# Side-chain replacements in a nanobody against a bacterial CoA-binding protein

The nanobody covered a surface of a bacterial CoA-binding protein made of largely nonpolar strand residues, neighbouring helices and loops near both ends of the chain. All structures and binding effects described here were computed, not measured.

Target sequence: MNPTEYGLIAVVGVSDNASKYGYKIFRDLLKAGYPVKGVNPKGGFVLGNRLYPSLDEIEKRPDLVITVIPPDATVAVIEQCNKLGIKTVWMQPGSESPAALKKAKLYGIKTVTACFMVQKGVW

Starting nanobody: QVQLQESGGGLVQAGGSLRLSCAKSGRGFFDFSMGWFRQAPGKEREFVAAINYFDGSTNYADSVKGRFTILRDKGMNTAYLQMNSLEPEDTAVYYCAAKVLSLVEGSLEVFWGQGTQVTVSS

Backbone model:
Amino acid sequence: MNPTEYGLIAVVGVSDNASKYGYKIFRDLLKAGYPVKGVNPKGGFVLGNRLYPSLDEIEKRPDLVITVIPPDATVAVIEQCNKLGIKTVWMQPGSESPAALKKAKLYGIKTVTACFMVQKGVW
Amino acid sequence: QVQLQESGGGLVQAGGSLRLSCAKSGRGFFDFSMGWFRQAPGKEREFVAAINYFDGSTNYADSVKGRFTILRDKGMNTAYLQMNSLEPEDTAVYYCAAKVLSLVEGSLEVFWGQGTQVTVSS
Repeated sequence: MNPTEYGLIAVVGVSDNASKYGYKIFRDLLKAGYPVKGVNPKGGFVLGNRLYPSLDEIEKRPDLVITVIPPDATVAVIEQCNKLGIKTVWMQPGSESPAALKKAKLYGIKTVTACFMVQKGVW
Repeated sequence: QVQLQESGGGLVQAGGSLRLSCAKSGRGFFDFSMGWFRQAPGKEREFVAAINYFDGSTNYADSVKGRFTILRDKGMNTAYLQMNSLEPEDTAVYYCAAKVLSLVEGSLEVFWGQGTQVTVSS
């Protein structure tokens, strides 16, 4: 059986601070072998990977965007996803807001509001 | 639609070993974890083991710790359950489960296999 295509993941809110969830999620996706790019407006490097300043600078369009950023910033990410044709956004706890969810619904963007770390521990 | 196919069940003597496999297929999904559950006659289905595909962390029911090991292949489409030091109490139908994000629906979903019988004789 051929594996399903995973698609490209973008994690918005990756920093070099190993105690932050953006770092941890990025690390875990890299370790699992998923194609993933990190986004931080300040750029930089994390775990040997260059961070992109914005979603539109990533060469391939991501199939999934994971946000680990304040709710205010998530609204702007939803707008970028609409412009880029990205259809699925996974908002971590603390990253969602009524405004972001309303805008995602308006744009036909599917949203997931669940904690990445809880998913691995729930079973 | 995700589809799960278990294999490797059968009859084994107490103290023996068995390795179950679960092959996952389907499109438009992002994998979180795969796990094994079991159901003995007259009992509720119970958790056995799970592996998280993001960081490789594992979780086990207390009753199987030290005896069972969950593994996955590098292709992320197959999970295994290595069962050592089997006891008659391990007799059950074993079900594979996969927790995924459906990229089409934008929802977290759990899919189940049909089950495979494991029988441990004394």

Numbering runs sequentially along each chain rather than following an antibody scheme. Every replacement was made in the binder, mostly in its recognition loops, CDR1 to CDR3. Each variant was built on and compared with the current lead, initially the starting nanobody.

## A97T

A97, at the base of CDR3, rested against target W123. Taken on its own, A97T appeared neutral for predicted binding and was not kept. Threonine made the same contact, suggesting room for a slightly larger side chain but no benefit from it.

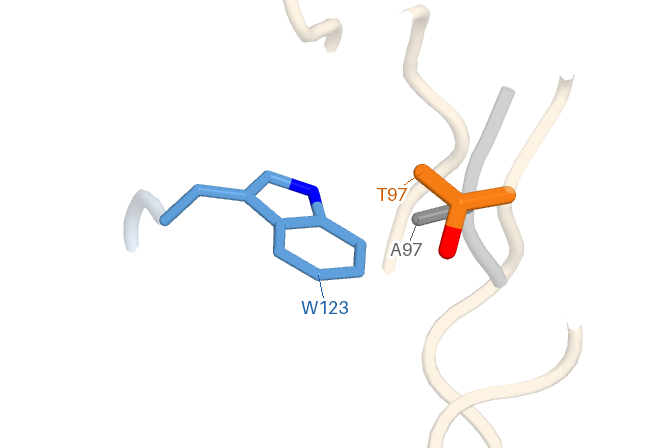
A97T beside target W123, with the old side chain gray, the new one orange and the target residue blue. Each close-up shows one of several predicted models, with close polar atoms joined by dashes; the text counts only contacts that most of the models share.

## F54M, A97N and S107T

F54 in CDR2 lay against target D28, L29, Y34 and F116, while in CDR3, A97 met target W123 and S107 grazed target V112. They became methionine, asparagine and threonine, respectively. The predicted outcome for binding was a decline, and the variant was dropped. It could not be placed reliably on the target, and no single replacement could be blamed.

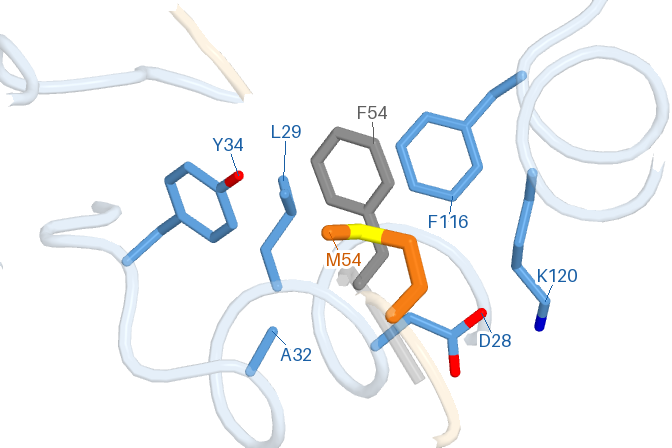
F54M with target D28, L29, A32, Y34, F116 and K120.

## L108G

L108 in CDR3 touched target V112 and Q119. Following L108G, predicted binding was essentially unaltered, so leucine stayed. Glycine held no lasting contact, and several interactions elsewhere disappeared. New ones, including a hydrogen bond from binder S33 to target W123, may have offset the loss.

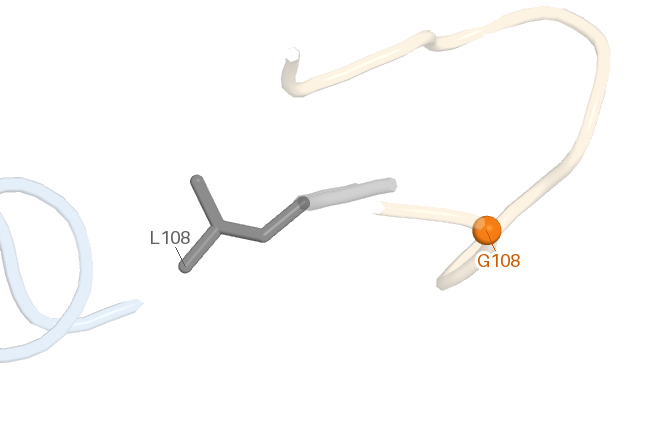
L108G, with the old binder laid onto the new pose and no target residue close enough to draw.

## L108F

The same leucine, beside target V112 and Q119, was replaced with phenylalanine. By itself, L108F appeared to favor binding in the model, and this variant became the current lead. The ring kept both contacts and also reached target W90 and A114. A broad aromatic side chain probably covered this mostly nonpolar patch more fully.

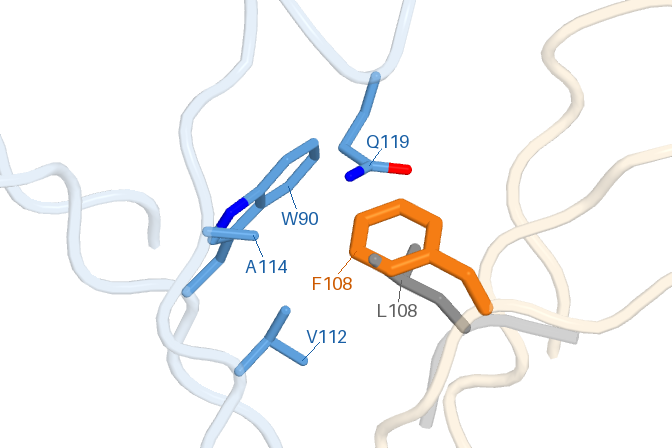
L108F with target W90, V112, A114 and Q119.

## D31V

D31 in CDR1, whose backbone hydrogen-bonded to target Y34, was changed to valine. The computed outcome was no appreciable change in binding, and aspartate was retained. The bond persisted, as a main-chain interaction can when the side chain changes. Binder M76 gained contacts with target Y6 and A32 without evident net benefit.

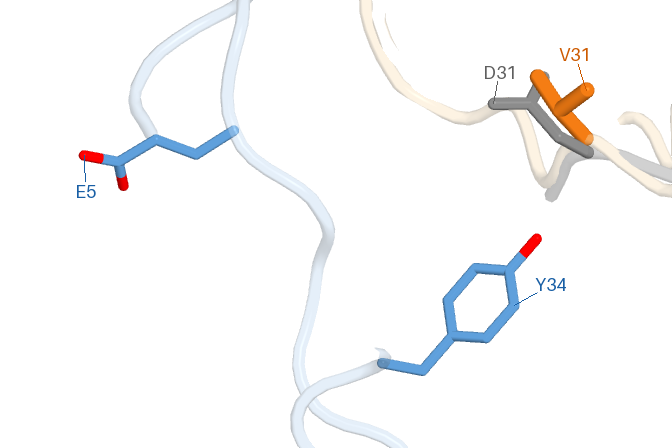
D31V with target E5 and Y34.

## F54W

In the current lead, F54 sat among target D28, A32, Y34, F116 and K120. Following F54W, predicted binding was reduced, and phenylalanine stayed. Tryptophan kept all these neighbours and added target L29, so its contacts did not explain the decline. The larger ring may have fitted less comfortably.

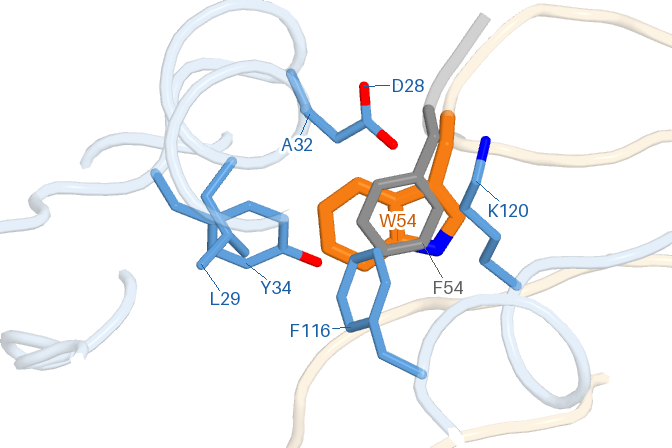
F54W with target D28, L29, A32, Y34, F116 and K120.

## L101R

L101 in CDR3 pressed against target W90 and V112. Taken alone, L101R appeared to disfavor modelled binding strongly and was discarded. No dependable bound arrangement emerged. A long, charged side chain was probably hard to accommodate against these nonpolar strand residues.

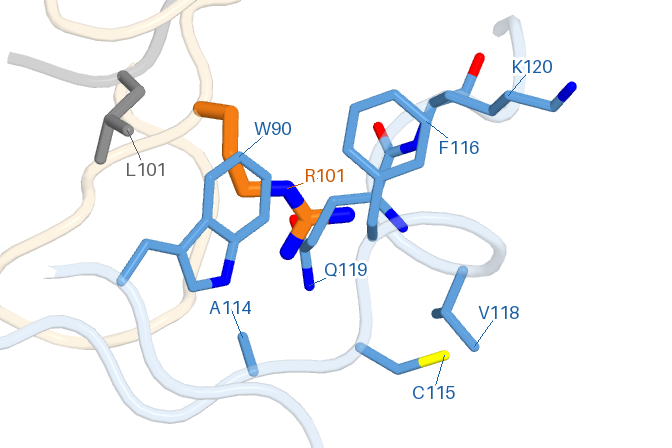
L101R laid onto the earlier design's pose, with target W90, A114, C115, F116, V118, Q119 and K120.

## F32P, F54I and F108P

F32 in CDR1 touched target W90, Q119 and K120, F54 lay by target Y34 and F116, and F108 covered the patch around target V112. F54 became isoleucine and the other two became proline. The predicted outcome was a steep decline in binding, and the current lead stood. The complex could not be modelled with confidence. Lost aromatic packing and proline's constraint on the loops were both plausible causes.

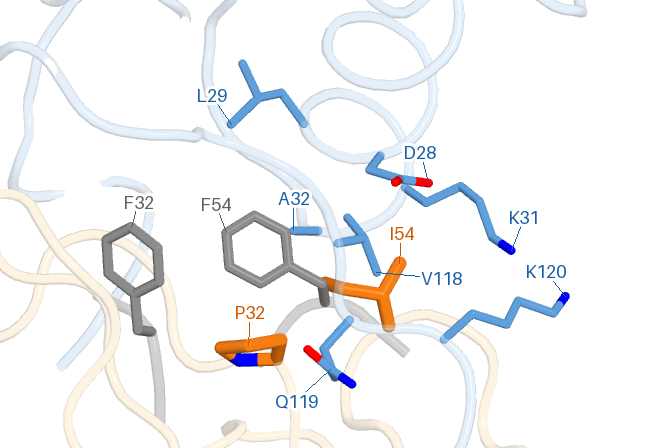
F54I and F32P with target D28, L29, K31, A32, V118, Q119 and K120.

## F32I, L101T and L103M

Binder F32 and L101 both met target W90, while L103 in CDR3 touched target Y6, L64 and T88. Following F32I, L101T and L103M together, predicted binding was greatly reduced, and none was kept. The variant's placement was uncertain. Thinner packing around target W90 may have contributed, although the three effects could not be separated.

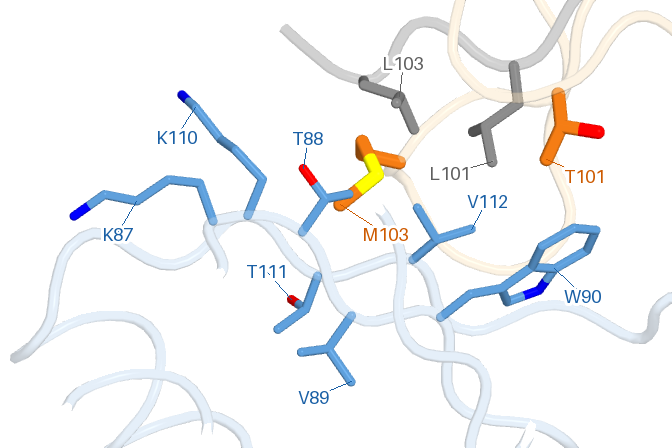
L103M and L101T laid onto the earlier design's pose, with target K87, T88, V89, W90, K110, T111 and V112.

## F108N

Binder F108 spanned target W90, V112, A114 and Q119. On its own, F108N appeared to disfavor predicted binding heavily, so the ring stayed. Asparagine made only a hydrogen bond to target Q119, and binder L103 lost its hold on target T88. Since glycine had been tolerated in place of leucine, the penalty may have reflected a polar amide on a nonpolar patch as well as the missing ring.

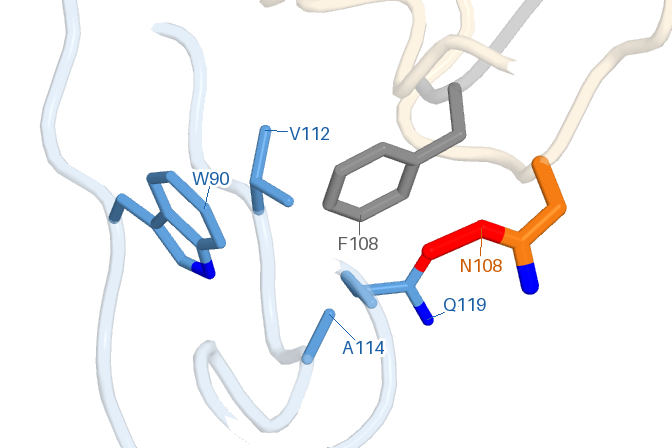
F108N with target W90, V112, A114 and Q119.

## F32H

Binder F32, lying against target W90, Q119 and K120, was changed to histidine. The modelled outcome for binding was a decline, and the variant was set aside. Histidine still touched target W90 and hydrogen-bonded to the backbone of target C115 and F116, but the binder shifted. The new bonds apparently did not repay the lost packing and the cost of drawing a polar ring out of water.

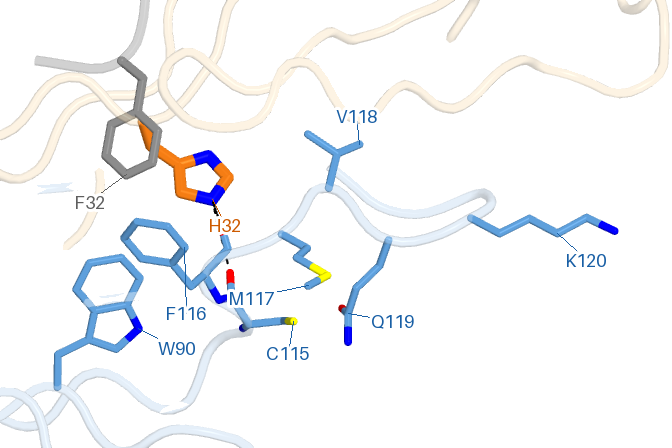
F32H with target W90 and C115 through K120.

## L103T

Binder L103 contacted target Y6, L64 and T88, and its backbone hydrogen-bonded to that threonine. Following L103T, computed binding was reduced, and leucine was kept. Only the backbone bond survived, which suggested that leucine's nonpolar reach was the useful feature.

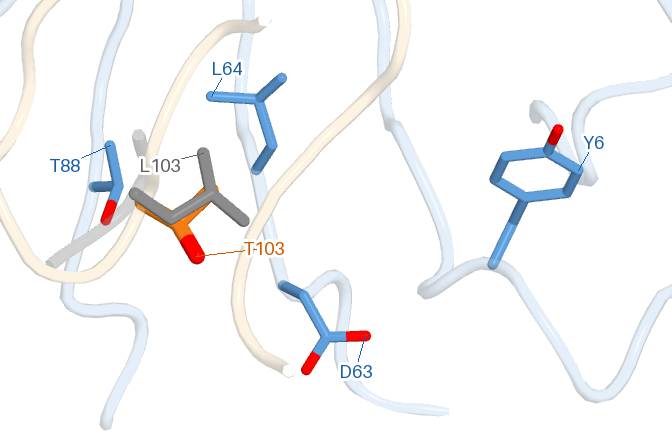
L103T with target Y6, D63, L64 and T88.

## F30Y

F30 in CDR1 nestled among target Y6, I9, L29, Y34 and W90, with a backbone hydrogen bond to Y6. Taken on its own, F30Y appeared to favor predicted binding strongly, and this variant became the current lead. Tyrosine lay against target Y6, G7, I9, Y34 and L64 and hydrogen-bonded to the G7 backbone. Its hydroxyl probably added a polar anchor while the ring preserved aromatic packing.

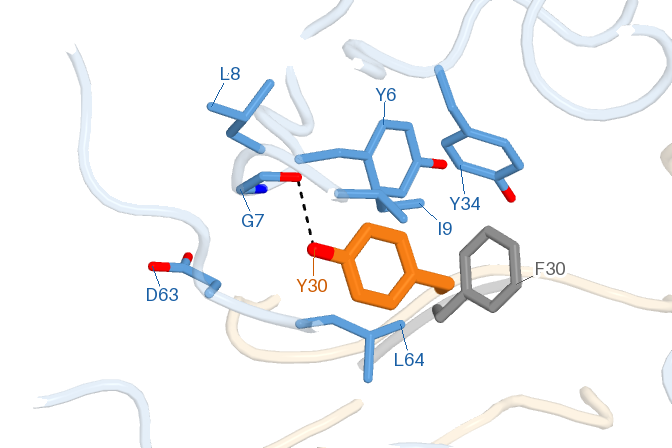
F30Y with target Y6, G7, L8, I9, Y34, D63 and L64.

## D31L, N52S and K99R

Binder D31 hydrogen-bonded to target Y6 and Y34. N52 in CDR2 bonded to the backbone of target K120 and touched V122, while K99 in CDR3 bonded to target Q119 and leaned on W123. They became leucine, serine and arginine, respectively. The predicted outcome for binding was an improvement, and all three entered the current lead.

L31 kept only the backbone bond to target Y34, and S52 reproduced asparagine's contacts. R99 retained lysine's partners and added a bond to the backbone of target G121. Arginine's several hydrogen-bond donors may have helped, but no variant isolated its contribution.

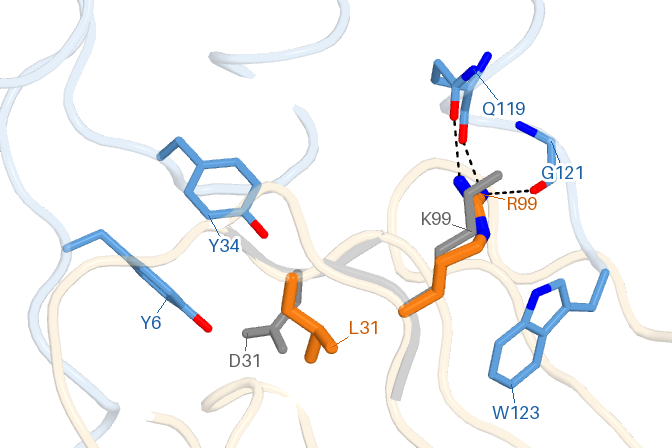
K99R and D31L with target Y6, Y34, Q119, G121 and W123.

## S33H, G35L and S52T

In CDR1, S33 rested on target W123 and G35 only brushed it, while binder S52 engaged target K120 and V122. Following S33H, G35L and S52T, predicted binding was sharply reduced, and the variant was dropped. No trustworthy pose was found. All three replacements added bulk near the target's C-terminal loop, so crowding was a possible cause.

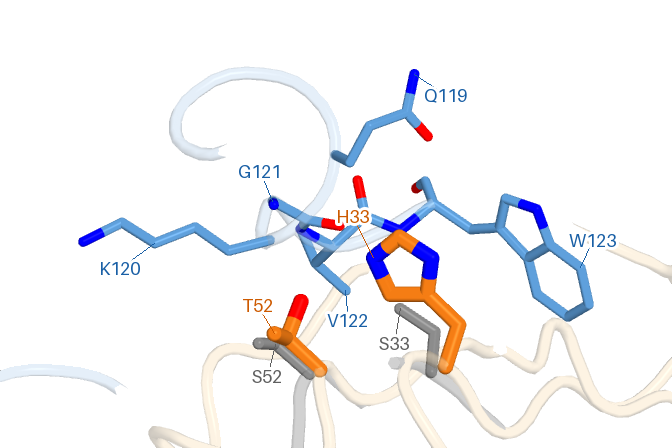
S33H and S52T laid onto the earlier design's pose, with target Q119 through W123.

## L103K

Binder L103 now lay against target L64 and T88. Taken alone, L103K appeared to disfavor computed binding severely and was not adopted. Lysine formed a salt bridge with target D63 and a backbone hydrogen bond to target T88, but lost leucine's packing. As with threonine, polar contacts seemed a poor substitute for nonpolar coverage here.

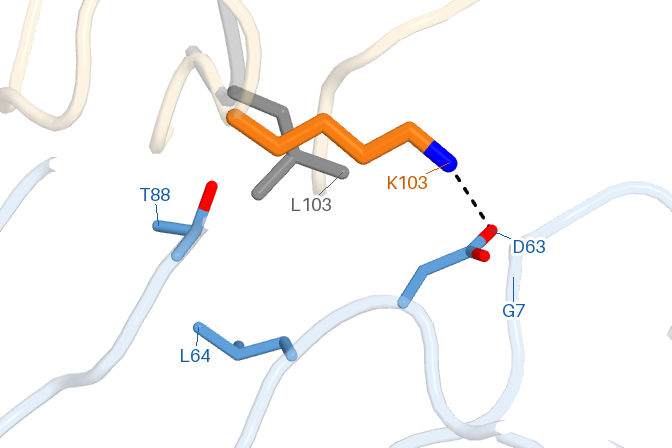
L103K with target G7, D63, L64 and T88.

## The final design

The best design overall carried F30Y, D31L, N52S, K99R and L108F. It was predicted to bind far better than the starting nanobody, and its interface was modelled with confidence.

Final nanobody: QVQLQESGGGLVQAGGSLRLSCAKSGRGFYLFSMGWFRQAPGKEREFVAAISYFDGSTNYADSVKGRFTILRDKGMNTAYLQMNSLEPEDTAVYYCAARVLSLVEGSFEVFWGQGTQVTVSS

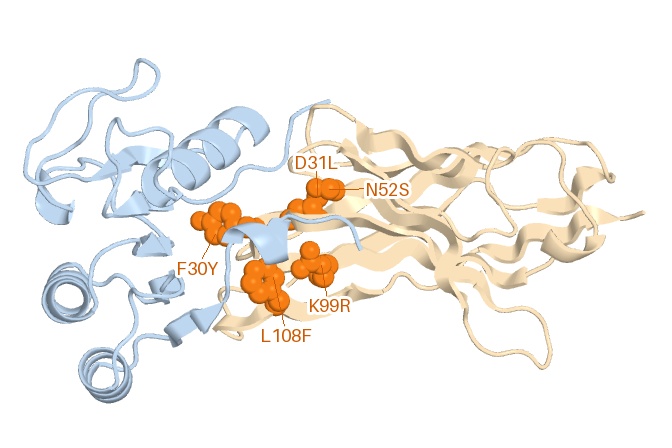
The final complex, with the target pale blue, the binder pale orange and side chains that differ from the start as orange spheres.

## What this target wants from a binder

The predictions favored an aromatic and aliphatic core. On the binder, that meant tyrosine at 30 to reach the target G7 backbone, phenylalanines at 32 and 108 around target W90, and phenylalanine rather than tryptophan at 54 against the target's helices. Leucines at binder positions 101 and 103 suited the strand surface formed by target L64, T88, W90 and V112.

Around target W123, the favored design kept small residues at binder positions 33, 35, 50 and 97, while binder S52, N59 and R99 hydrogen-bonded to the target's C-terminal backbone. L31, S52 and R99 were supported only as a set.

The predictions argued against positive charge at binder positions 101 and 103, polar replacements at 32, 103 and 108, and combined enlargement of 33, 35 and 52. New hydrogen bonds accompanied gains where the core packing was preserved, but neither they nor a salt bridge made up for its loss.